# Varying a nanobody against a DUF427 domain-containing protein

The surface that this nanobody covered on its target, a DUF427 domain-containing protein, was built from strands, loops and a little helix. It offered a patch of aromatic and aliphatic side chains, along with several positively charged ones. All the structures and binding outcomes described here came from computation, and none was measured.

Target sequence: MKAVWKGATLAESEKTAVVENNHYFPPDSINKEYFRGSDKHTICPWKGKASYYHIIVGDQLNADAAWYYPAPKKAAAHIKNYLAFWHGVEVRE

Starting nanobody: QLQLVESGGGLVQAGGSMRLSCAASRNIDDYRTGWHRQAPGKQRELVAKIDNIIEDYADSVKGRFTISRDNTKNTVYLQMNSLKVEDTAVYYCAAIELGTDDLYWGQGTQVTVSS

Predicted complex (target, then binder):
Amino acid sequence: MKAVWKGATLAESEKTAVVENNHYFPPDSINKEYFRGSDKHTICPWKGKASYYHIIVGDQLNADAAWYYPAPKKAAAHIKNYLAFWHGVEVRE
Amino acid sequence: QLQLVESGGGLVQAGGSMRLSCAASRNIDDYRTGWHRQAPGKQRELVAKIDNIIEDYADSVKGRFTISRDNTKNTVYLQMNSLKVEDTAVYYCAAIELGTDDLYWGQGTQVTVSS
Repeated sequence: MKAVWKGATLAESEKTAVVENNHYFPPDSINKEYFRGSDKHTICPWKGKASYYHIIVGDQLNADAAWYYPAPKKAAAHIKNYLAFWHGVEVRE
Repeated sequence: QLQLVESGGGLVQAGGSMRLSCAASRNIDDYRTGWHRQAPGKQRELVAKIDNIIEDYADSVKGRFTISRDNTKNTVYLQMNSLKVEDTAVYYCAAIELGTDDLYWGQGTQVTVSS
């Protein structure tokens, strides 16, 4: 699986977890150069508190385009620190 | 509850290097950790932060400073290269517990960069 935006490979792994039709990438599978910290959080009732990263490719910003669960609830423990993508990030084989 | 103890500060010449360490009293896997600094007469400012996924830096230190951590030793490091007089400050270790957003501070360590 690959996560791609504006021609950049953001993450690549054969070991993604699929939860609610989203591919969650292991934290060691990302290209850190494209990621920036975000202050955005959301609450999932069963996964817990999601944190976000911005994606930057060159001078192009995709705000809050990645999310993860740094302290997930028990039912989501298997995706702790795994990253999922949205906002036009392509996830493909 | 979480205690943070900084070490490694002191006097260094401009252009020099220094490494700071921050020892945590317990495992830091569930924390975002980092370094802040406070120069005389200025407000405390973020220098660098690290979680289990990325590192992030203030623009003023990008390319010169490197944050890292060893979760097996419960220790956060700040490698400071190409030091400038304006880097002179008290450096504080900080940790935010990711589930609760509880914030913890160390006591600080003085870094003095002489010209």

Residues are numbered sequentially along each chain, without an antibody numbering scheme.

In the starting model, the binder's CDR2 loop covered the hydrophobic patch. Its Ile53 lay against target Tyr53, Tyr68, Asn81 and Leu83, and its Ile54 against target Phe35, Arg36 and Tyr53. Binder Asp30, Glu55 and Asp101 formed salt bridges with target Lys80, Lys32 and Lys49, respectively. Each variant was made from the baseline, the best design up to that point, and compared with it.

## Asp56Glu

Asp56Glu, in CDR2, was predicted to boost binding greatly. The aspartate had only grazed target Gly37, whereas glutamate hydrogen-bonded to that residue's backbone and rested against target Arg36. The extra methylene probably gave the same negative charge the reach it needed. Elsewhere, binder Asp29 paired with target Lys80, and binder Asn52 hydrogen-bonded to target Asn81. This variant became the baseline.

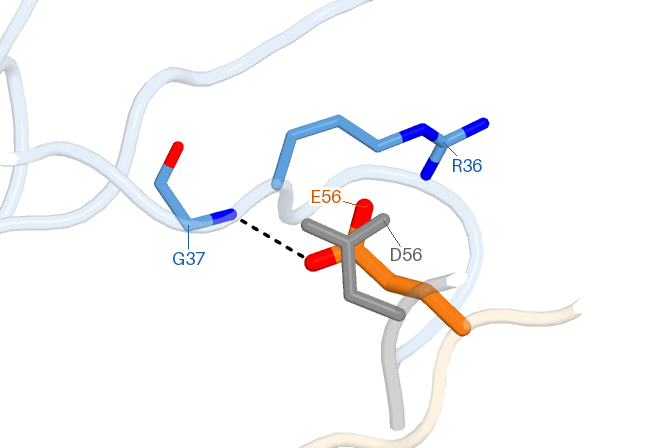
Asp56Glu with target Arg36 and Gly37, showing the old side chain in gray, the new one in orange and the target's residues in blue. Throughout, dashed lines are the polar contacts of just the one model drawn; the text follows the consensus of the predictions, so the two can differ.

## Asn52Ser and Gly99Arg

Asn52Ser in CDR2 and Gly99Arg in CDR3 together left computed binding about level. Serine gave up the hydrogen bond to target Asn81, while arginine traded glycine's backbone hydrogen bond to target His41 for contact with target Ala71. Salt bridges also shifted elsewhere, so gains and losses may have cancelled. The baseline stayed as it was.

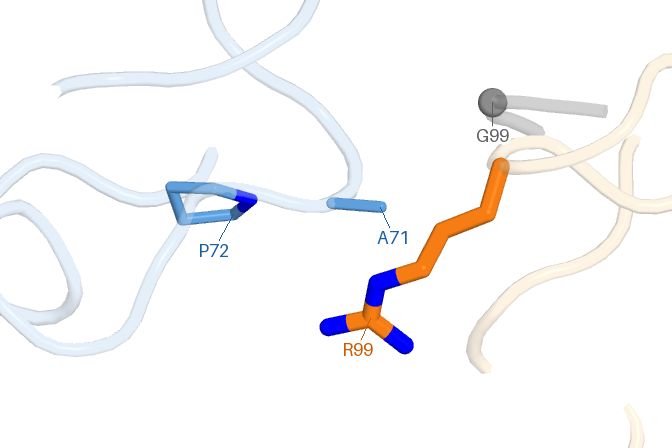
Gly99Arg near target Ala71 and Pro72, with the old binder laid onto the new pose.

## Leu98Phe and Gly99Val

With Leu98Phe and Gly99Val, both in CDR3, the modelled interface improved greatly. In the baseline, these positions had contacted target His41. Now both made backbone hydrogen bonds to target Lys49, and the phenylalanine lay against target Pro70, a common pairing of rings. Binder Asp101 regained its salt bridge to target Lys49 and binder Asp51 gained a hydrogen bond to target Tyr68, although binder Asn52 loosened from target Asn81.

Valine is less flexible than glycine and may have steadied the loop, but neither mutation was tested alone. Both were carried forward.

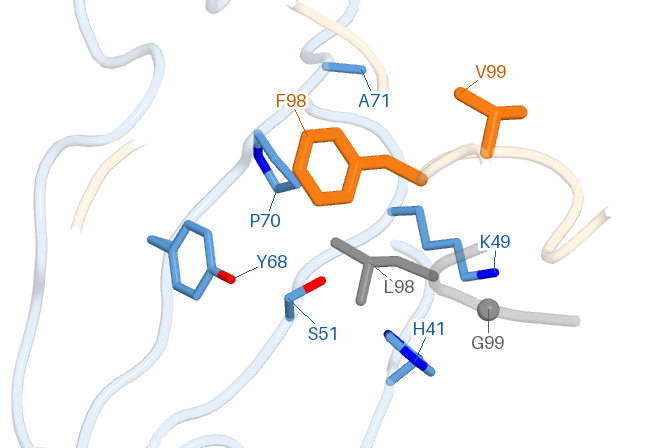
Leu98Phe and Gly99Val among target residues including His41, Lys49 and Pro70.

## Asn52Leu

Asn52Leu, in CDR2, ranked far lower. Asparagine had only brushed target Asn81, and leucine settled against target Pro27, Tyr68 and Asn81. However, binder Asp51 lost its hydrogen bond to target Tyr68, binder Ile53 its backbone hydrogen bond to target Lys32, and binder Asp29 its salt bridge. The new hydrophobic contact seemed to come at the expense of its neighbours' polar bonds.

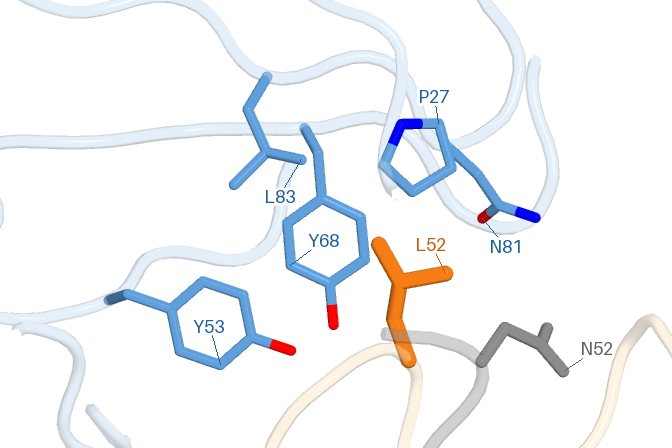
Asn52Leu with target Pro27, Tyr53, Tyr68, Asn81 and Leu83.

## Asn52His

Asn52His was predicted to diminish binding. Histidine made fuller contact with target Asn81 than asparagine had, and no other contact changed, which left the decline unexplained. The ring may simply have been a poorer fit than a small polar group.

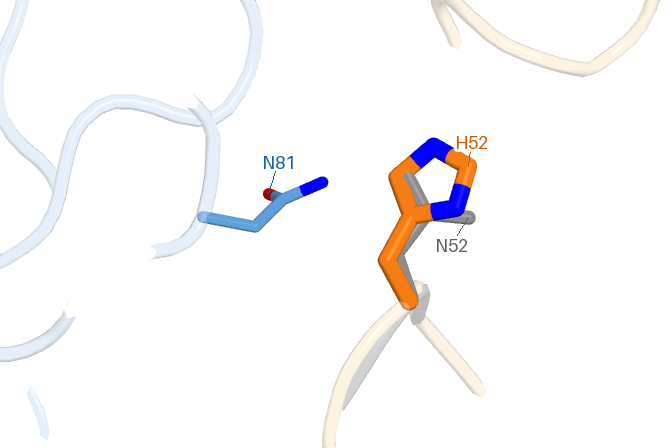
Asn52His beside target Asn81.

## Asn52Leu and Val99Met

When Asn52Leu was combined with Val99Met in CDR3, computed binding went down sharply. Leucine again met target Pro27, Tyr68 and Asn81, and the same polar bonds disappeared as with leucine alone. Methionine lost valine's backbone hydrogen bond and only skimmed target Lys49 and Ala71. Since leucine had caused a large drop by itself, methionine's share was unclear.

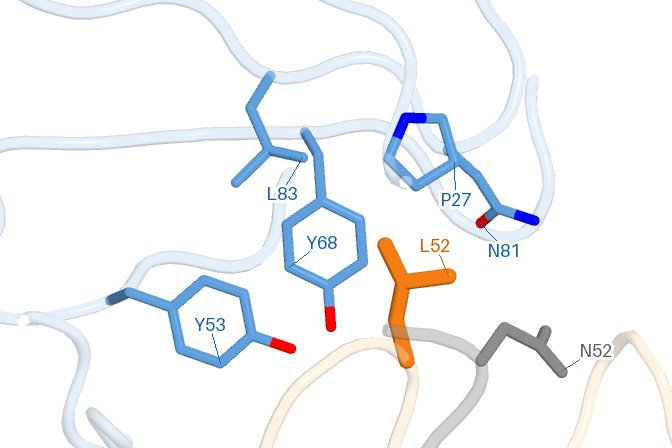
Asn52Leu in the paired variant, with target residues including Pro27, Tyr68 and Asn81.

## Ile54Thr and Phe98Asn

Ile54Thr in CDR2 with Phe98Asn in CDR3 was predicted to be very harmful. Isoleucine had nestled against target Lys32, Phe35, Arg36 and Tyr53, and phenylalanine against target Pro70. The variant could not be placed reliably on the target, so its contacts were unknown. Smaller, polar side chains plausibly removed too much hydrophobic surface.

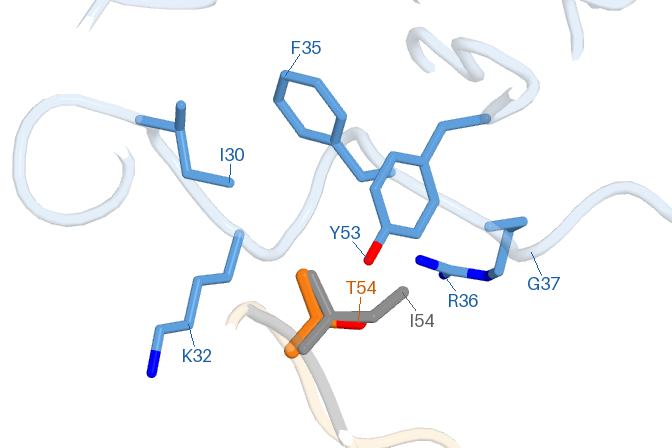
Ile54Thr with target residues including Lys32, Phe35, Arg36 and Tyr53.

## Asp51Val and Glu56Gln

The CDR2 pair Asp51Val and Glu56Gln ranked far below the baseline. The aspartate had hydrogen-bonded to target Tyr53 and Tyr68, which a valine side chain cannot do. Glutamine kept the length of the glutamate that had lain beside target Arg36, but lacked its charge. Either loss could have mattered, and no trustworthy model of the complex emerged to clarify things.

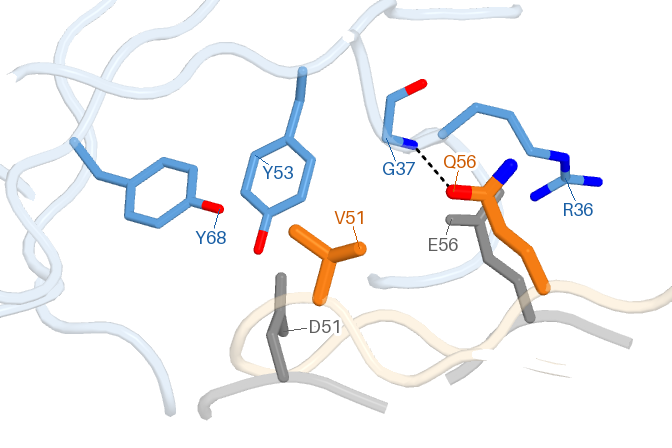
Glu56Gln and Asp51Val with target Arg36, Gly37, Tyr53 and Tyr68.

## Ile54Phe and Val99Gly

Ile54Phe in CDR2 and Val99Gly in CDR3 were together predicted to diminish binding severely. The binder's position was too uncertain for contacts to be read. A ring may have been too bulky for isoleucine's place by target Phe35 and Tyr53, while glycine may have loosened the backbone that had bonded to target Lys49.

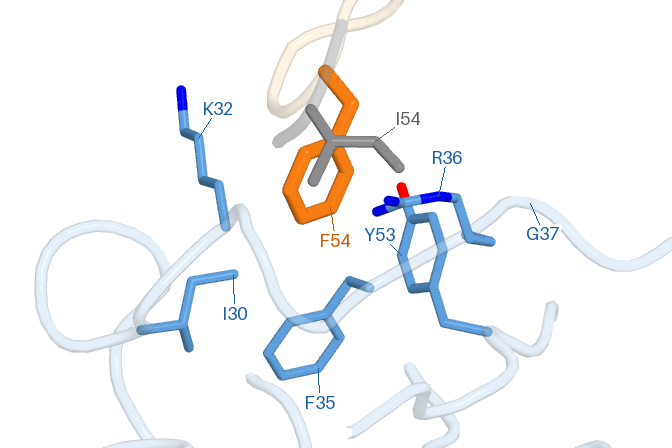
Ile54Phe with target residues including Lys32, Phe35, Arg36 and Tyr53.

## Arg32Glu and Thr33Met

With Arg32Glu and Thr33Met in CDR1, computed binding went up. Neither position touched the target consistently, before or after, and the only new contact was between binder Ile53 and target Pro27. The effect was therefore probably indirect: the charge reversal may have suited a lysine-rich site, or either mutation may have adjusted the loops. Both joined the baseline.

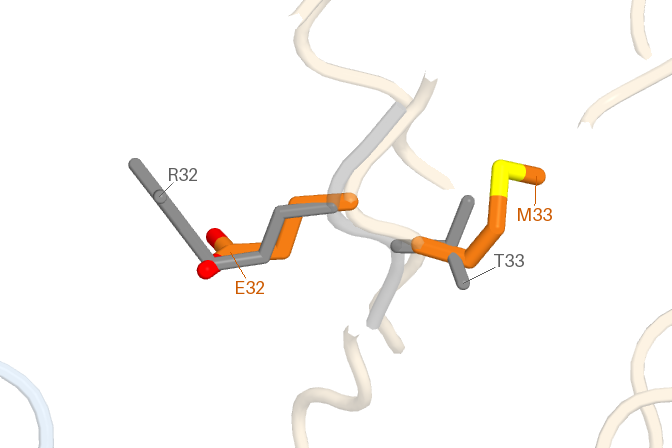
Arg32Glu and Thr33Met, with no target residue close enough to be drawn.

## Asn52Tyr and Asp101Leu

After Asn52Tyr in CDR2 and Asp101Leu in CDR3, the modelled interface deteriorated. Tyrosine, despite its size, hardly engaged target Asn81. Leucine leaned on target His41 but could not replace the aspartate's salt bridge to target Lys49. Binder Asp30 also lost its salt bridge to target Lys80, and binder Ile53 its backbone bond to target Lys32. These polar losses probably outweighed the added packing.

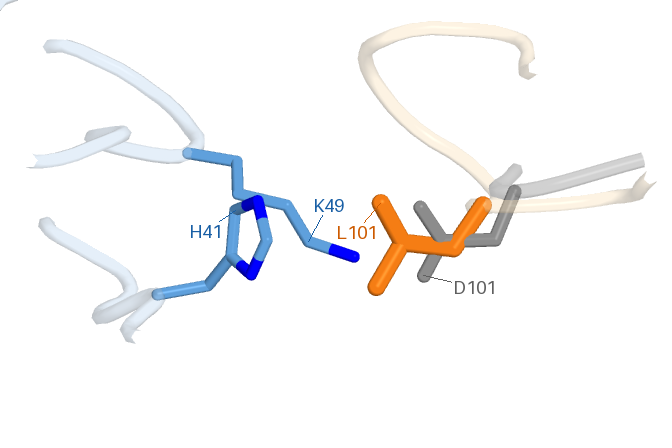
Asp101Leu with target His41 and Lys49.

## Asn52Gly and Ile53Leu

Asn52Gly and Ile53Leu, neighbours in CDR2, ranked lower as a pair. The contacts gave no clear reason, since leucine kept all of isoleucine's partners and added target Ile30, while glycine stayed at the fringe of target Asn81. Glycine's flexibility or leucine's different branching may have carried a cost.

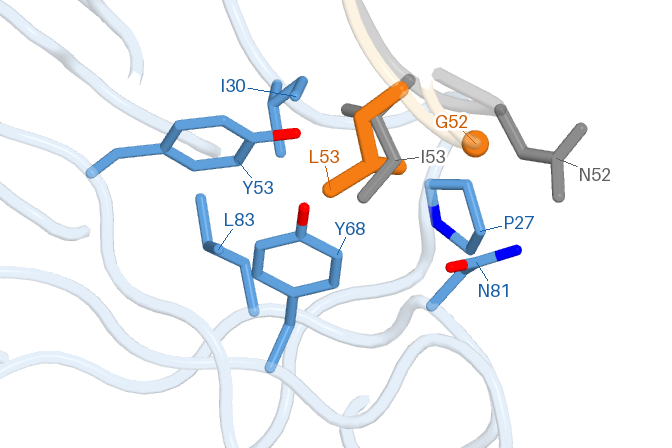
Ile53Leu and Asn52Gly with target residues including Pro27, Ile30, Tyr53, Tyr68 and Asn81.

## Ile54Tyr and Asp101Tyr

Ile54Tyr in CDR2 plus Asp101Tyr in CDR3 sent computed binding steeply down. No dependable binding arrangement was found. The first mutation put a large ring where isoleucine had fitted against target Phe35 and Tyr53, and the second removed the charge that had paired with target Lys49. Either or both could have been responsible.

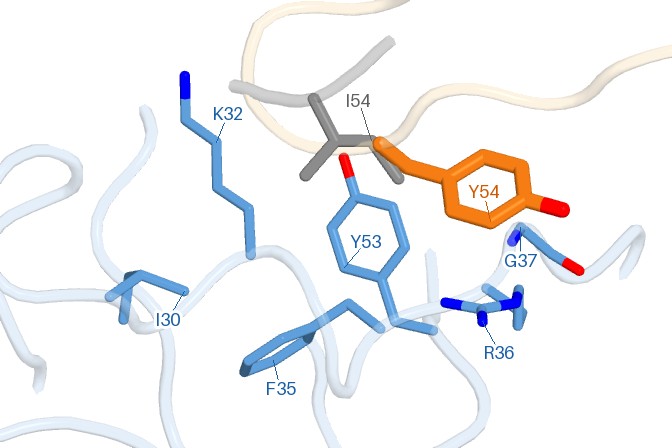
Ile54Tyr with target residues including Lys32, Phe35, Arg36 and Tyr53.

## Asp51Val

Asp51Val alone, in CDR2, was predicted to be strongly harmful. Aspartate's hydrogen bonds to target Tyr53 and Tyr68 gave way to a backbone bond to target Tyr53. Binder Asn52 picked up contacts with target Tyr53, Tyr68 and Asn81, while binder Ile53 lost its packing on those same residues. This suggested that the aspartate both bound the tyrosines and held the loop in register.

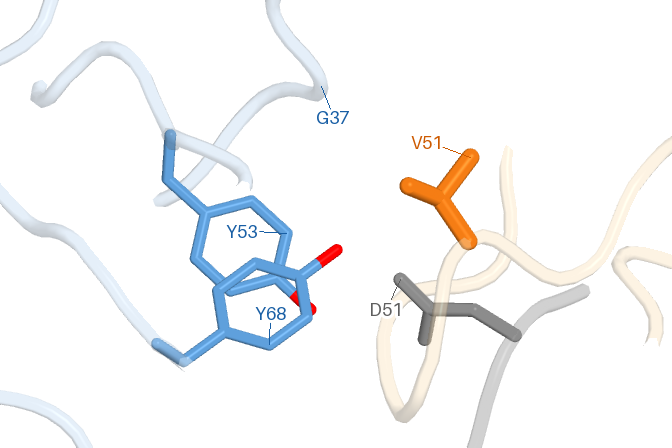
Asp51Val with target Gly37, Tyr53 and Tyr68.

## Ile53Val and Glu56Arg

With Ile53Val and Glu56Arg in CDR2, the modelled interface deteriorated markedly. The shorter valine still met target Tyr53 and Tyr68 but no longer reached target Pro27 or Asn81. Arginine lost the hydrogen bond to target Gly37 and remained against target Arg36, where like charges were presumably unfavorable. Farther away, binder Val99 lost its backbone bond to target Lys49.

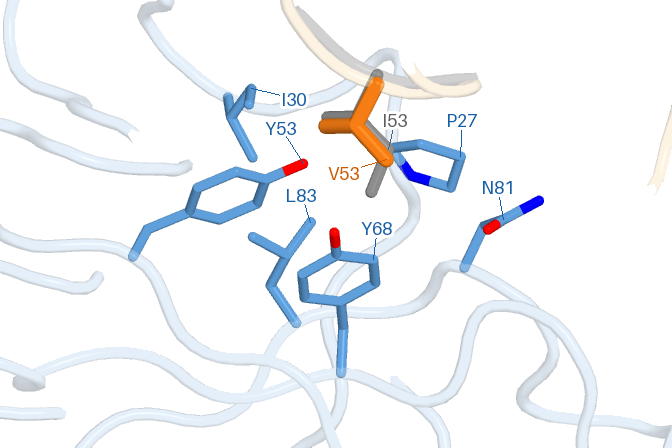
Ile53Val with target residues including Pro27, Tyr53, Tyr68 and Asn81.

## Asp30Glu and Ile54Phe

Asp30Glu in CDR1 with Ile54Phe in CDR2 ranked much lower. Glutamate preserved the salt bridge to target Lys80. Phenylalanine reached target Ile30 and Leu83 but left target Arg36. Meanwhile, binder Ile53 lost its packing on target Tyr53, binder Glu56 its packing on target Arg36, and binder Val99 its bond to target Lys49. The ring seemed the likelier cause, perhaps by displacing its neighbours, though it was never tested alone.

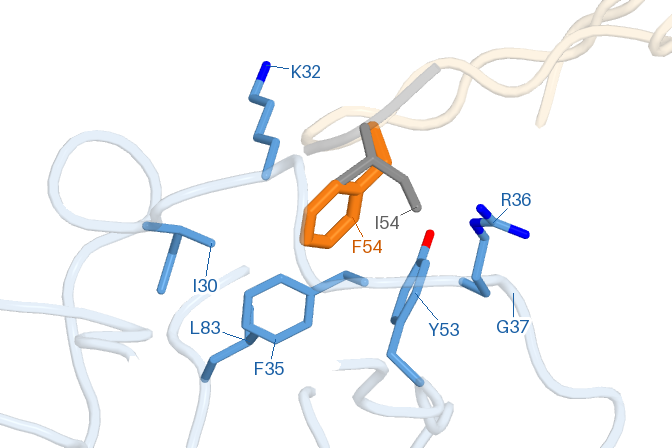
Ile54Phe with target residues including Ile30, Phe35, Arg36, Tyr53 and Leu83.

## The resulting design

The best design overall carried Arg32Glu, Thr33Met, Asp56Glu, Leu98Phe and Gly99Val. It ranked far higher than the start, and its interface was predicted with confidence.

Final nanobody: QLQLVESGGGLVQAGGSMRLSCAASRNIDDYEMGWHRQAPGKQRELVAKIDNIIEEYADSVKGRFTISRDNTKNTVYLQMNSLKVEDTAVYYCAAIEFVTDDLYWGQGTQVTVSS

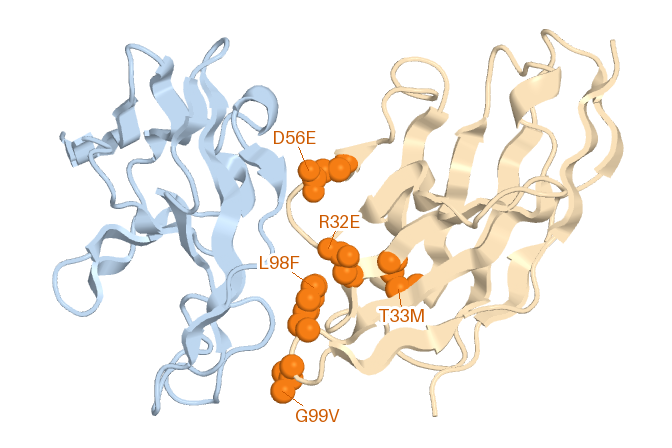
The whole final complex, with the target in pale blue, the binder in pale orange and the side chains that differ from the start as orange spheres.

## What this target wants from a binder

The predictions favored an interface centred on CDR2. Binder Asp51 supplied a hydrogen-bonding carboxylate for target Tyr53 and Tyr68, and the branched, aliphatic binder residues Ile53 and Ile54 covered the hydrophobic patch. Binder position 56 did best with glutamate, an acid long enough to reach target Arg36 and Gly37, while binder position 52 appeared to prefer a small polar residue.

In CDR3, the models favored Phe98 and Val99 together, with the ring on target Pro70 and the backbone bonded to target Lys49. Acids at binder positions 30, 55 and 101 matched the target's lysines, and the CDR1 pair Glu32 and Met33 was predicted to help without steady contact.

The predictions argued against leucine or histidine at binder position 52 and valine at 51. Variants that replaced binder Ile53, put a ring or threonine at 54, or removed the acid at 56 or 101 also ranked lower, although each carried a second mutation. Added hydrophobic contact generally failed to pay when it cost the polar bonds of binder Asp51, Ile53 or Asp101.